The target is a SnoaL-like domain-containing protein, and the binder is an antibody Fv made of a heavy and a light variable domain.

Target sequence: MSVIEAYNEAWDSGNVEALENIIHDDCVFNPHVGGITMSKSDILGFVMSGNTPTSEHNRILFENDEVGVAHSIVHFANDSDSEAVMSFMRFKDGQIISMETGATPLSDDYKLIGSDD

Starting antibody: VH: EVQLLESGGGLVQPGGSLRLSCAASGFTFSKYRMSWVRQAPGKGLEWVSSINSVKGSAYYADSVKGRFTISRDNSKNTLYLQMNSLRAEDTAVYYCARLPYRGSEFNTYMDVWGQGTTVTVSS VL: QAVLTQPASLSASPGASASLTCTLRSGINVGYRLIYWYQQKPGSPPQYLLRYFGDDFKQQGSGVPSRFSGSKDASANAGILLISGLQSEDEADYYCMIFYNKRVVFGGGTKLTVL

Co-folded model of the target and the binder:
């Protein structure tokens, strides 16, 4: 199982123990939202809140031992518009040591790759 | 130069209706989520309703759900609040507020507020 | 039982520090919540001050002085707004806010009097 697959599965199930093993202690997450960064402890704290976003249509665009790129559709607990999210991850010792995301709020014009529509 | 200007407040009898407007300027209105927040005389802030930027989905406080309707007209840079079946407890200053473009749980804050418009529900 | 509880008033001297509390209802853990703070001066609309989750997950509002800061007191289950070096213009009402149960929820507000 790839690091990206393990991360997505643990995140969507709220598995804090699994996330502790997947996320490097020095991890920094940059969502590029309002000047926010998140540490490992911040990420785990959000998961423990039970109000985390969920994802679907997860696609690994690239992954090797050093970096990973993924695309997904994210649904938020606050009922705001869902987003198409591109994630860039760096790995150290098989763990995520950095993550940054860019996102597009979904409209009817957004078409997923591989859709029959 | 970012500005929000509310209008349409006034005196109305219980059971009546009123439509508030909020004129936006100095920013790309269609890219921002918007909210109404009210403040009864001498009381604190109470969130009323919000509307998303892209799909225009709306959500409401329990106290107004079914009676109030939030809407927006992006071609006019205007936010609206249609208030029906008004009650005495709806008496308040109504503020228009802007929320950031992305609606993740990180971005629930209201960064720009209007001056407010006063609604008085009294017989 | 209110979701957020703030003391109605607080007084402090110019140059001192004020610590404004926002206590979450039993069953809502402050450690897992992003706390937003607003200032409202008499006759004016509210103004966003800052948000705080942890020291690595916080954001100051545009133009808000660094003497305003957020923190949490886990033993009291409370968010804290700290205002250091109090100035007369800091006299205002202060509101905390969280996102809870698909709703935006404000505290009742604290009137801060300087001198």
């Amino acid at each position: 199982m790839s690091v990206i697959e393990a991360y997505n599965e643990a995140w969507d199930s709220g598995n804090v123990e699994a996330l502790e093993n997947i996320i490097h202690d020095d991890c920094v997450f940059n969502p590029h939202v309002g000047g926010i960064t998140m540490s490992k402890s911040d990420i785990l704290g959000f998961v423990m809140s039970g109000n985390t976003p969920t994802s679907e249509h997860n696609r690994i665009l690239f992954e090797n031992d050093e970096v990973g790129v993924a695309h997904s559709i994210v649904h938020f607990a606050n009922d705001s518009d869902s987003e198409a999210v591109m994630s860039f991850m760096r790995f150290k010792d098989g763990q995520i040591i950095s993550m940054e995301t860019g996102a597009t709020p979904l409209s009817d014009d957004y078409k997923l790759i591989g859709s029959d529509d | 130069e970012v500005q929000l200007l509310e209008s349409g407040g006034g005196l109305v009898q219980p059971g009546g209706s009123l439509r508030l407007s909020c004129a936006a300027s100095g920013f790309t209105f269609s890219k921002y989520r918007m909210s109404w927040v009210r403040q009864a005389p001498g009381k604190g802030l109470e969130w009323v309703s919000s509307i998303n930027s892209v799909k225009g989905s709306a959500y409401y406080a329990d106290s107004v759900k079914g009676r109030f309707t939030i809407s927006r007209d992006n071609s006019k840079n205007t936010l609206y609040l249609q208030m029906n079946s008004l009650r005495a407890e709806d008496t308040a200053v109504y503020y228009c507020a802007r929320l950031p473009y992305r609606g993740s749980e990180f971005n629930t804050y209201m960064d720009v507020w209007g001056q407010g418009t006063t609604v008085t529900v009294s017989s | 039982q209110a979701v957020l509880t703030q003391p109605a008033s607080l007084s402090a001297s110019p140059g001192a520090s004020a610590s404004l509390t926002c206590t979450l209802r039993s069953g809502i853990n402050v450690g897992y919540r992003l706390i937003y703070w607003y200032q409202q001066k008499p006759g004016s609309p509210p103004q966003y001050l800052l948000r705080y989750f942890g020291d690595d997950f916080k954001q100051q509002g545009s133009g808000v002085p660094s003497r305003f800061s957020g923190s949490k007191d886990a033993s009291a289950n409370a968010g804290i707004l700290l205002i250091s070096g109090l100035q007369s213009e800091d006299e205002a009402d202060y509101y905390c806010m969280i996102f809870y149960n698909k709703r935006v929820v404000f505290g009742g507000g604290t009137k801060l009097t300087v001198l």

The site on the target combines a helical stretch from D42 to S49 with neighboring loops. It offers hydrophobic side chains, including V33, I36, M38 and F46, and a polar, acidic run from N78 to E83. The effects on binding described here are estimated from computed structures, and none has been tested in an experiment.

Antibody residues always carry the label heavy or light, and all others belong to the target. Numbering runs sequentially along each chain rather than following an antibody scheme. Each round is compared with the parent, the best design up to that point.

Round 1: What does heavy V54N do? This CDR-H2 valine rests against target D81 and S107, and its backbone hydrogen-bonds to D81.

Prediction: Modeled binding is about the same, and the parent stays. The asparagine only grazes the target. Heavy S53 gains a hydrogen bond to D81 while heavy K55 loses its own, so the changes may offset each other.

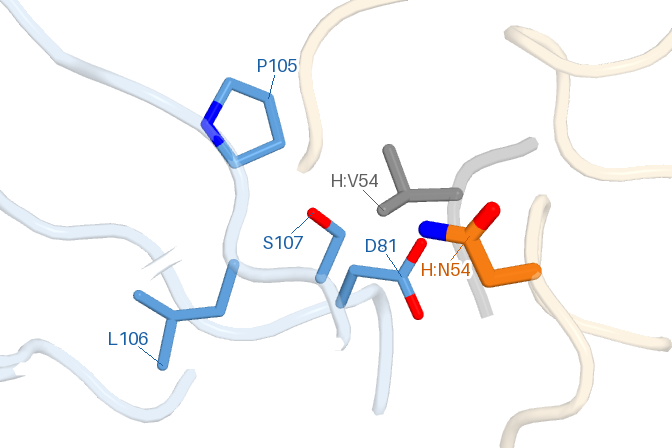
Heavy V54N is shown with the old side chain in gray, the new one in orange, and target D81, P105, L106 and S107 in blue. The close-ups each come from a single predicted structure, whose polar contacts are dashed; only those that persist from model to model count as bonds in the text.

Round 2: How does heavy E105G fare? The glutamate, in CDR-H3, lies against target F46.

Prediction: The variant is predicted to bind worse and is set aside. Its pose is too uncertain to interpret, though glycine plausibly gives up packing surface and loosens the loop.

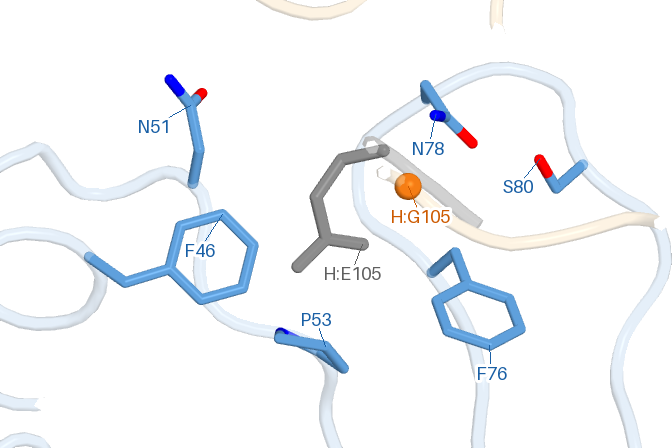
Heavy E105G appears with target F46, P53, F76 and N78.

Round 3: What comes of light G54S? This CDR-L2 glycine makes only glancing contact with target D42.

Prediction: Predicted affinity rises, and light G54S joins the parent. The serine hydrogen-bonds to D42, suggesting that a small hydroxyl group is well placed to meet this carboxylate on the helix.

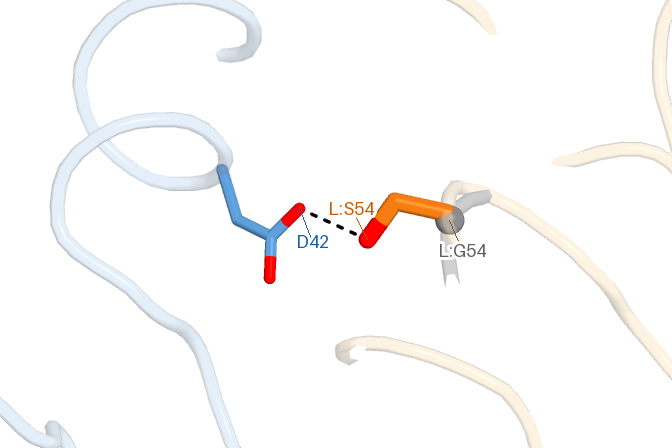
Light G54S is drawn beside target D42.

Round 4: Does heavy S57R change anything? The CDR-H2 serine just brushes target D81.

Prediction: Computed binding holds level, so the serine stays. The arginine finds no lasting partner, although heavy S53 and the backbone of heavy G103 gain hydrogen bonds to D81 and S80, respectively. Simply placing a positive charge near an acidic loop seems insufficient.

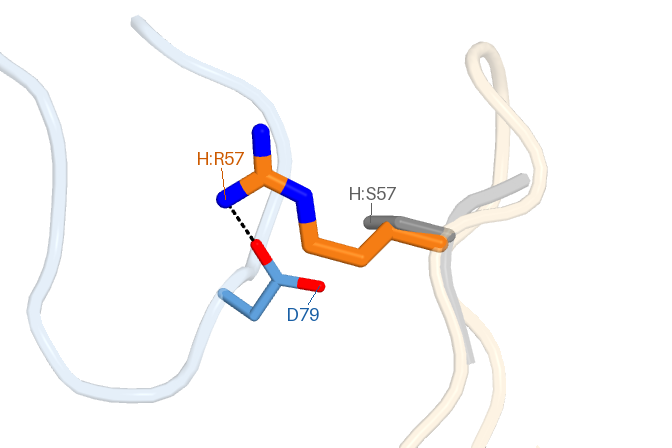
Heavy S57R is shown near target D79, with the old binder overlaid on the new pose.

Round 5: What about light S54F? The parent's serine hydrogen-bonds to target D42.

Prediction: This mutation is predicted to diminish binding sharply and is dropped. No reliable pose emerges. Phenylalanine has no hydroxyl to offer D42, and its ring may be too bulky for the space.

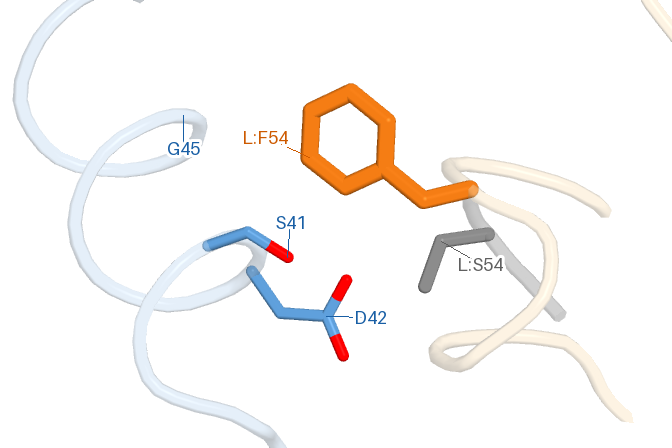
Light S54F appears with target S41, D42 and G45.

Round 6: What happens with light R33Y? This CDR-L1 arginine has only marginal contact with target S49 and N51.

Prediction: The design is predicted to bind better and becomes the parent. Tyrosine packs against S49 and hydrogen-bonds to its backbone, so a rigid ring with a polar tip may suit this end of the helix better than a flexible charge. Elsewhere, heavy E105 gains packing with P53 and F76, while the losses include a salt bridge from light K102 to D79.

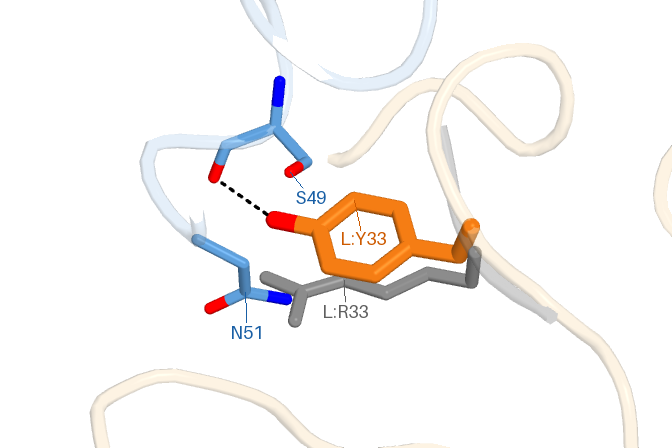
Light R33Y is drawn with target S49 and N51.

Round 7: How does heavy R102A + light D56S compare? The CDR-H3 arginine packs against target E83 and forms a salt bridge with it. The CDR-L2 aspartate bonds to T37 through its backbone and sits near the like charge of D42.

Prediction: Predicted affinity is essentially unchanged, and neither mutation is kept. The serine hydrogen-bonds to D42, the alanine scarcely reaches E83, and heavy V54 loses its hold on D81. This pair alone cannot distinguish opposing effects from mutations that each matter little.

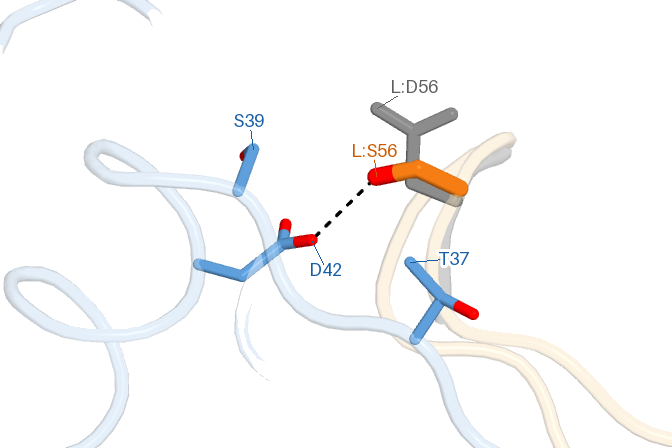
Light D56S is shown with target T37, S39 and D42.

Round 8: What does light S54R do? Arginine replaces the serine that hydrogen-bonds to target D42.

Prediction: The calculation disfavors it, and serine remains. The arginine does form a salt bridge with D42 and a hydrogen bond to the T37 backbone. However, contacts shift across the interface, with heavy F106 leaving P31 and light F53 leaving G45. Making room for the long side chain may cost more than the new bonds return.

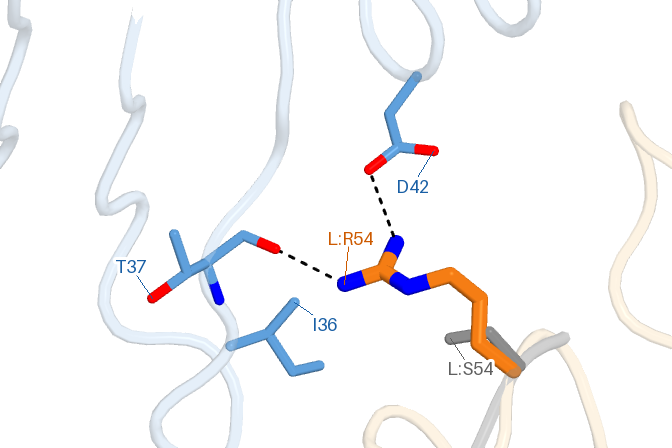
Light S54R appears with target I36, T37 and D42, with the old binder superimposed on the new pose.

Round 9: What follows from light F99A? This CDR-L3 phenylalanine lies against target N51, A77 and N78, with a backbone hydrogen bond to N51.

Prediction: Predicted affinity falls steeply, so the parent stands. Alanine keeps only a faint contact with N51, and heavy T108 loses its hydrogen bond to N78. The ring probably both fills space between the target's loops and supports neighboring CDR-H3.

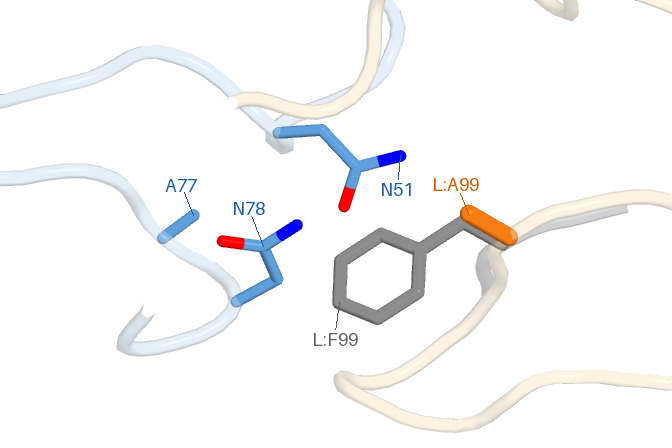
Light F99A is drawn with target N51, A77 and N78.

Round 10: What does heavy R102A do alone? The arginine packs against target E83 and pairs with its charge.

Prediction: The calculation finds little difference, and the parent is retained. Alanine hardly contacts E83, which suggests that the salt bridge adds little net benefit, perhaps because water competes for both charges. By comparison with round 7, light D56S also looks roughly neutral.

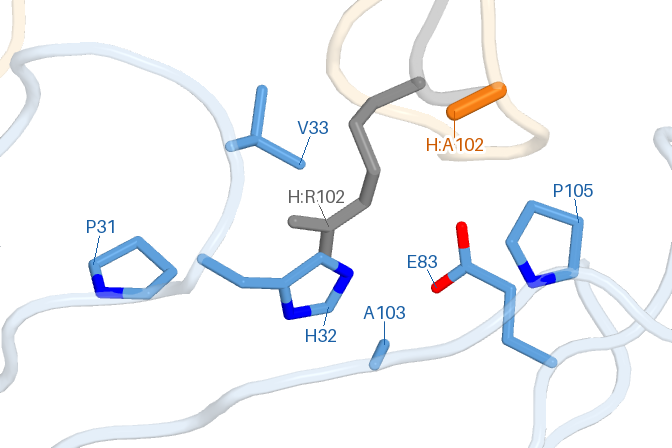
Heavy R102A is shown among target H32, V33, E83 and P105.

Round 11: How does heavy N107I fare? In the parent, this CDR-H3 asparagine only skims target V33.

Prediction: The mutation is predicted to diminish binding and is not kept. Isoleucine packs against I36 and makes a backbone hydrogen bond to N78. Yet heavy E105 and light F53 both lose F46, and heavy F106 trades V33 for F29. The added hydrophobic contact seems to come at the expense of existing packing.

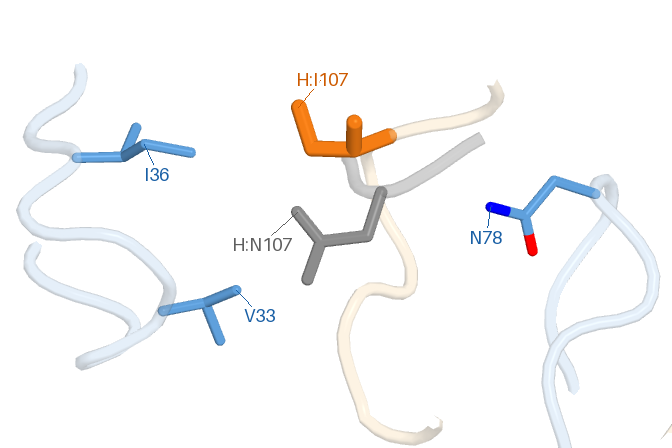
Heavy N107I appears with target V33, I36 and N78.

Round 12: What happens with light S54G in the present parent? The serine is still hydrogen-bonded to target D42.

Prediction: The reversion is predicted to bind worse, so serine stays. Glycine makes no stable contact, and light F53 slips off F46. Together with the phenylalanine and arginine results, this points to a position that needs both small size and a hydrogen-bond donor.

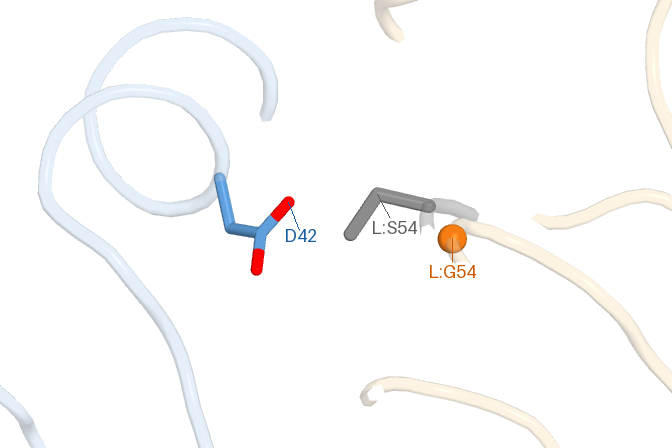
Light S54G is drawn beside target D42.

Round 13: What comes of heavy K55R + light Y32L? The CDR-H2 lysine grazes target D81, while the CDR-L1 tyrosine covers G45, M48 and S49.

Prediction: The pair is strongly disfavored by the calculation and is discarded. Both new residues touch the same partners as before, so the contacts do not explain the drop. Leucine may cover the helix less well than a flat ring, but neither mutation is tested alone.

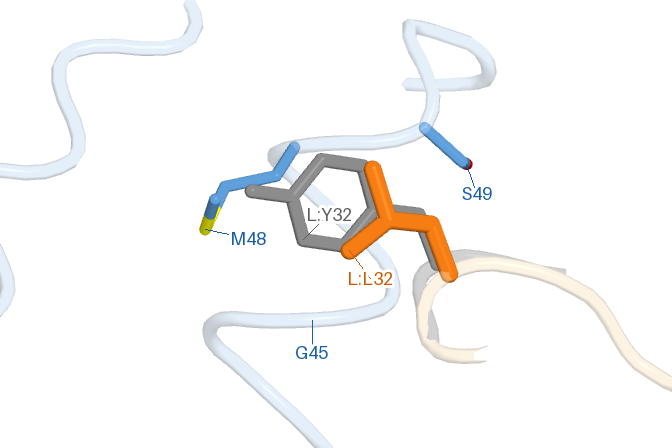
Light Y32L is shown with target G45, M48 and S49.

Round 14: Does light V104R change anything? This CDR-L3 valine has no consistent contact with the target.

Prediction: The mutation is predicted to boost binding and is carried forward. Arginine forms a salt bridge with D79. Heavy R33 also pairs with D79 and hydrogen-bonds to S80, and heavy S50 bonds to D79, although heavy T108 loses its bond to N78. The likely gain is a polar network around D79 built from both chains.

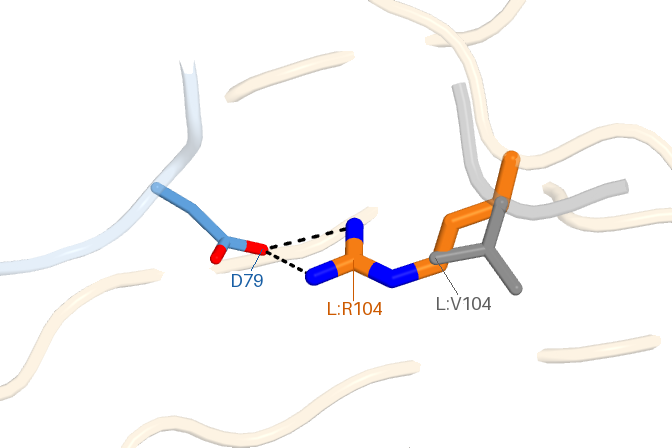
Light V104R appears beside target D79.

Round 15: How does heavy R102H + light R104N compare? These arginines form salt bridges with target E83 and D79, respectively.

Prediction: Predicted affinity falls, and both arginines stay. Histidine rests against P105, asparagine finds no steady partner, and heavy R33 and heavy S50 lose their bonds to D79. Because alanine is tolerated at heavy 102 in an earlier parent, the disrupted D79 network is the likelier cause, though a cost from histidine cannot be excluded.

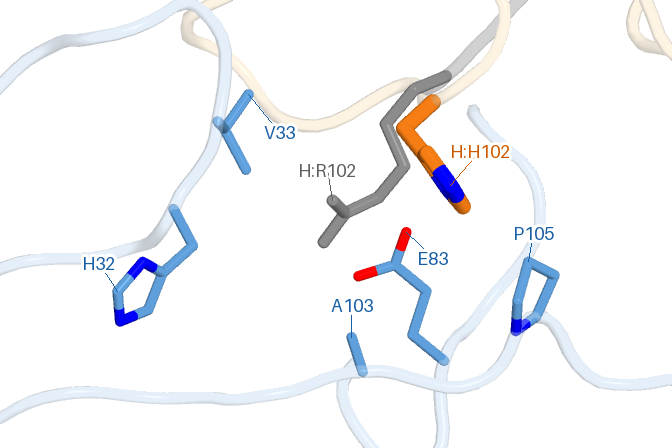
Heavy R102H is drawn with target H32, V33, E83 and P105.

Round 16: What does heavy E105G do in this parent? The glutamate now packs against target F46, P53 and F76.

Prediction: As in round 2, the variant is predicted to bind worse and is dropped. Glycine makes a backbone hydrogen bond to N78, but the side-chain packing disappears, and heavy S104 exchanges its backbone bonds to N78 and S80 for contacts with V33 and E83. The glutamate probably contributes through its carbon chain and by helping the loop hold its shape.

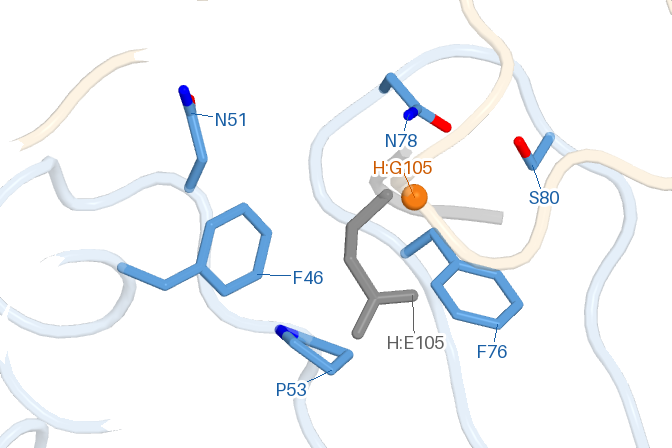
Heavy E105G is shown among target F46, P53, F76, N78 and S80.

Round 17: What about heavy T108N + light F99Y? The CDR-H3 threonine and the CDR-L3 phenylalanine both lie against target N78, and the phenylalanine's backbone bonds to N51.

Prediction: The calculation favors the pair, and both are kept. Asparagine hydrogen-bonds to N78, tyrosine preserves the phenylalanine's contacts, and heavy S104 gains packing with V33. Adding an amide partner for N78 while retaining the ring is a plausible explanation, but the credit cannot be assigned to either mutation alone.

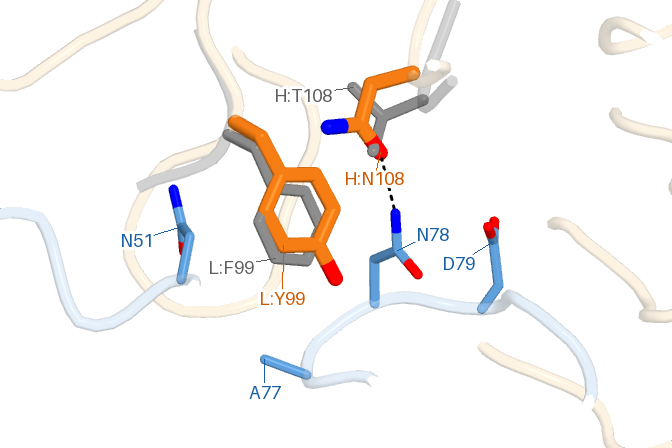
Heavy T108N + light F99Y appears with target N51, A77, N78 and D79.

The round 17 design is the best overall, carrying heavy T108N + light R33Y + light G54S + light F99Y + light V104R. It is predicted to bind far better than the start, and its interface is modeled with confidence.

Final antibody: VH: EVQLLESGGGLVQPGGSLRLSCAASGFTFSKYRMSWVRQAPGKGLEWVSSINSVKGSAYYADSVKGRFTISRDNSKNTLYLQMNSLRAEDTAVYYCARLPYRGSEFNNYMDVWGQGTTVTVSS VL: QAVLTQPASLSASPGASASLTCTLRSGINVGYYLIYWYQQKPGSPPQYLLRYFSDDFKQQGSGVPSRFSGSKDASANAGILLISGLQSEDEADYYCMIYYNKRRVFGGGTKLTVL

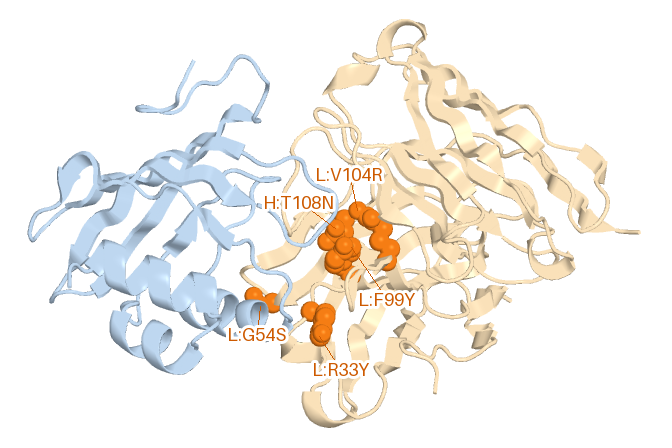
The whole final complex shows the target in pale blue and the binder in pale orange, with side chains that differ from the start as orange spheres.

So what does this target want from a binder? The predictions favor aromatic coverage of its helix and the adjoining hydrophobic loop. Heavy F106 and light F57 meet I36 and M38, light F53 lies against G45 and F46, and light Y32 and light Y33 gather at S49. Of these, only light Y33 is isolated by a single mutation. Heavy E105 adds packing against F46, P53 and F76, and light 99 does best with an aromatic ring beside N78.

Around that core, the predictions favor polar groups that fit their partners: a small hydroxyl at light 54 for D42, and an arginine at light 104 that joins heavy R33 and heavy S50 around D79. An amide at heavy 108 for N78 is favored at least in company with light Y99. The salt bridge from heavy R102 to E83 looks dispensable, and the mutations tried at heavy 54 and heavy 57 make little difference.

The calculations argue against stripping the side chain from heavy 105 or light 99, placing glycine or a bulky residue at light 54, putting isoleucine at heavy 107, and combining heavy K55R + light Y32L. At this site, a new contact tends to be favored when it leaves the surrounding aromatic packing intact.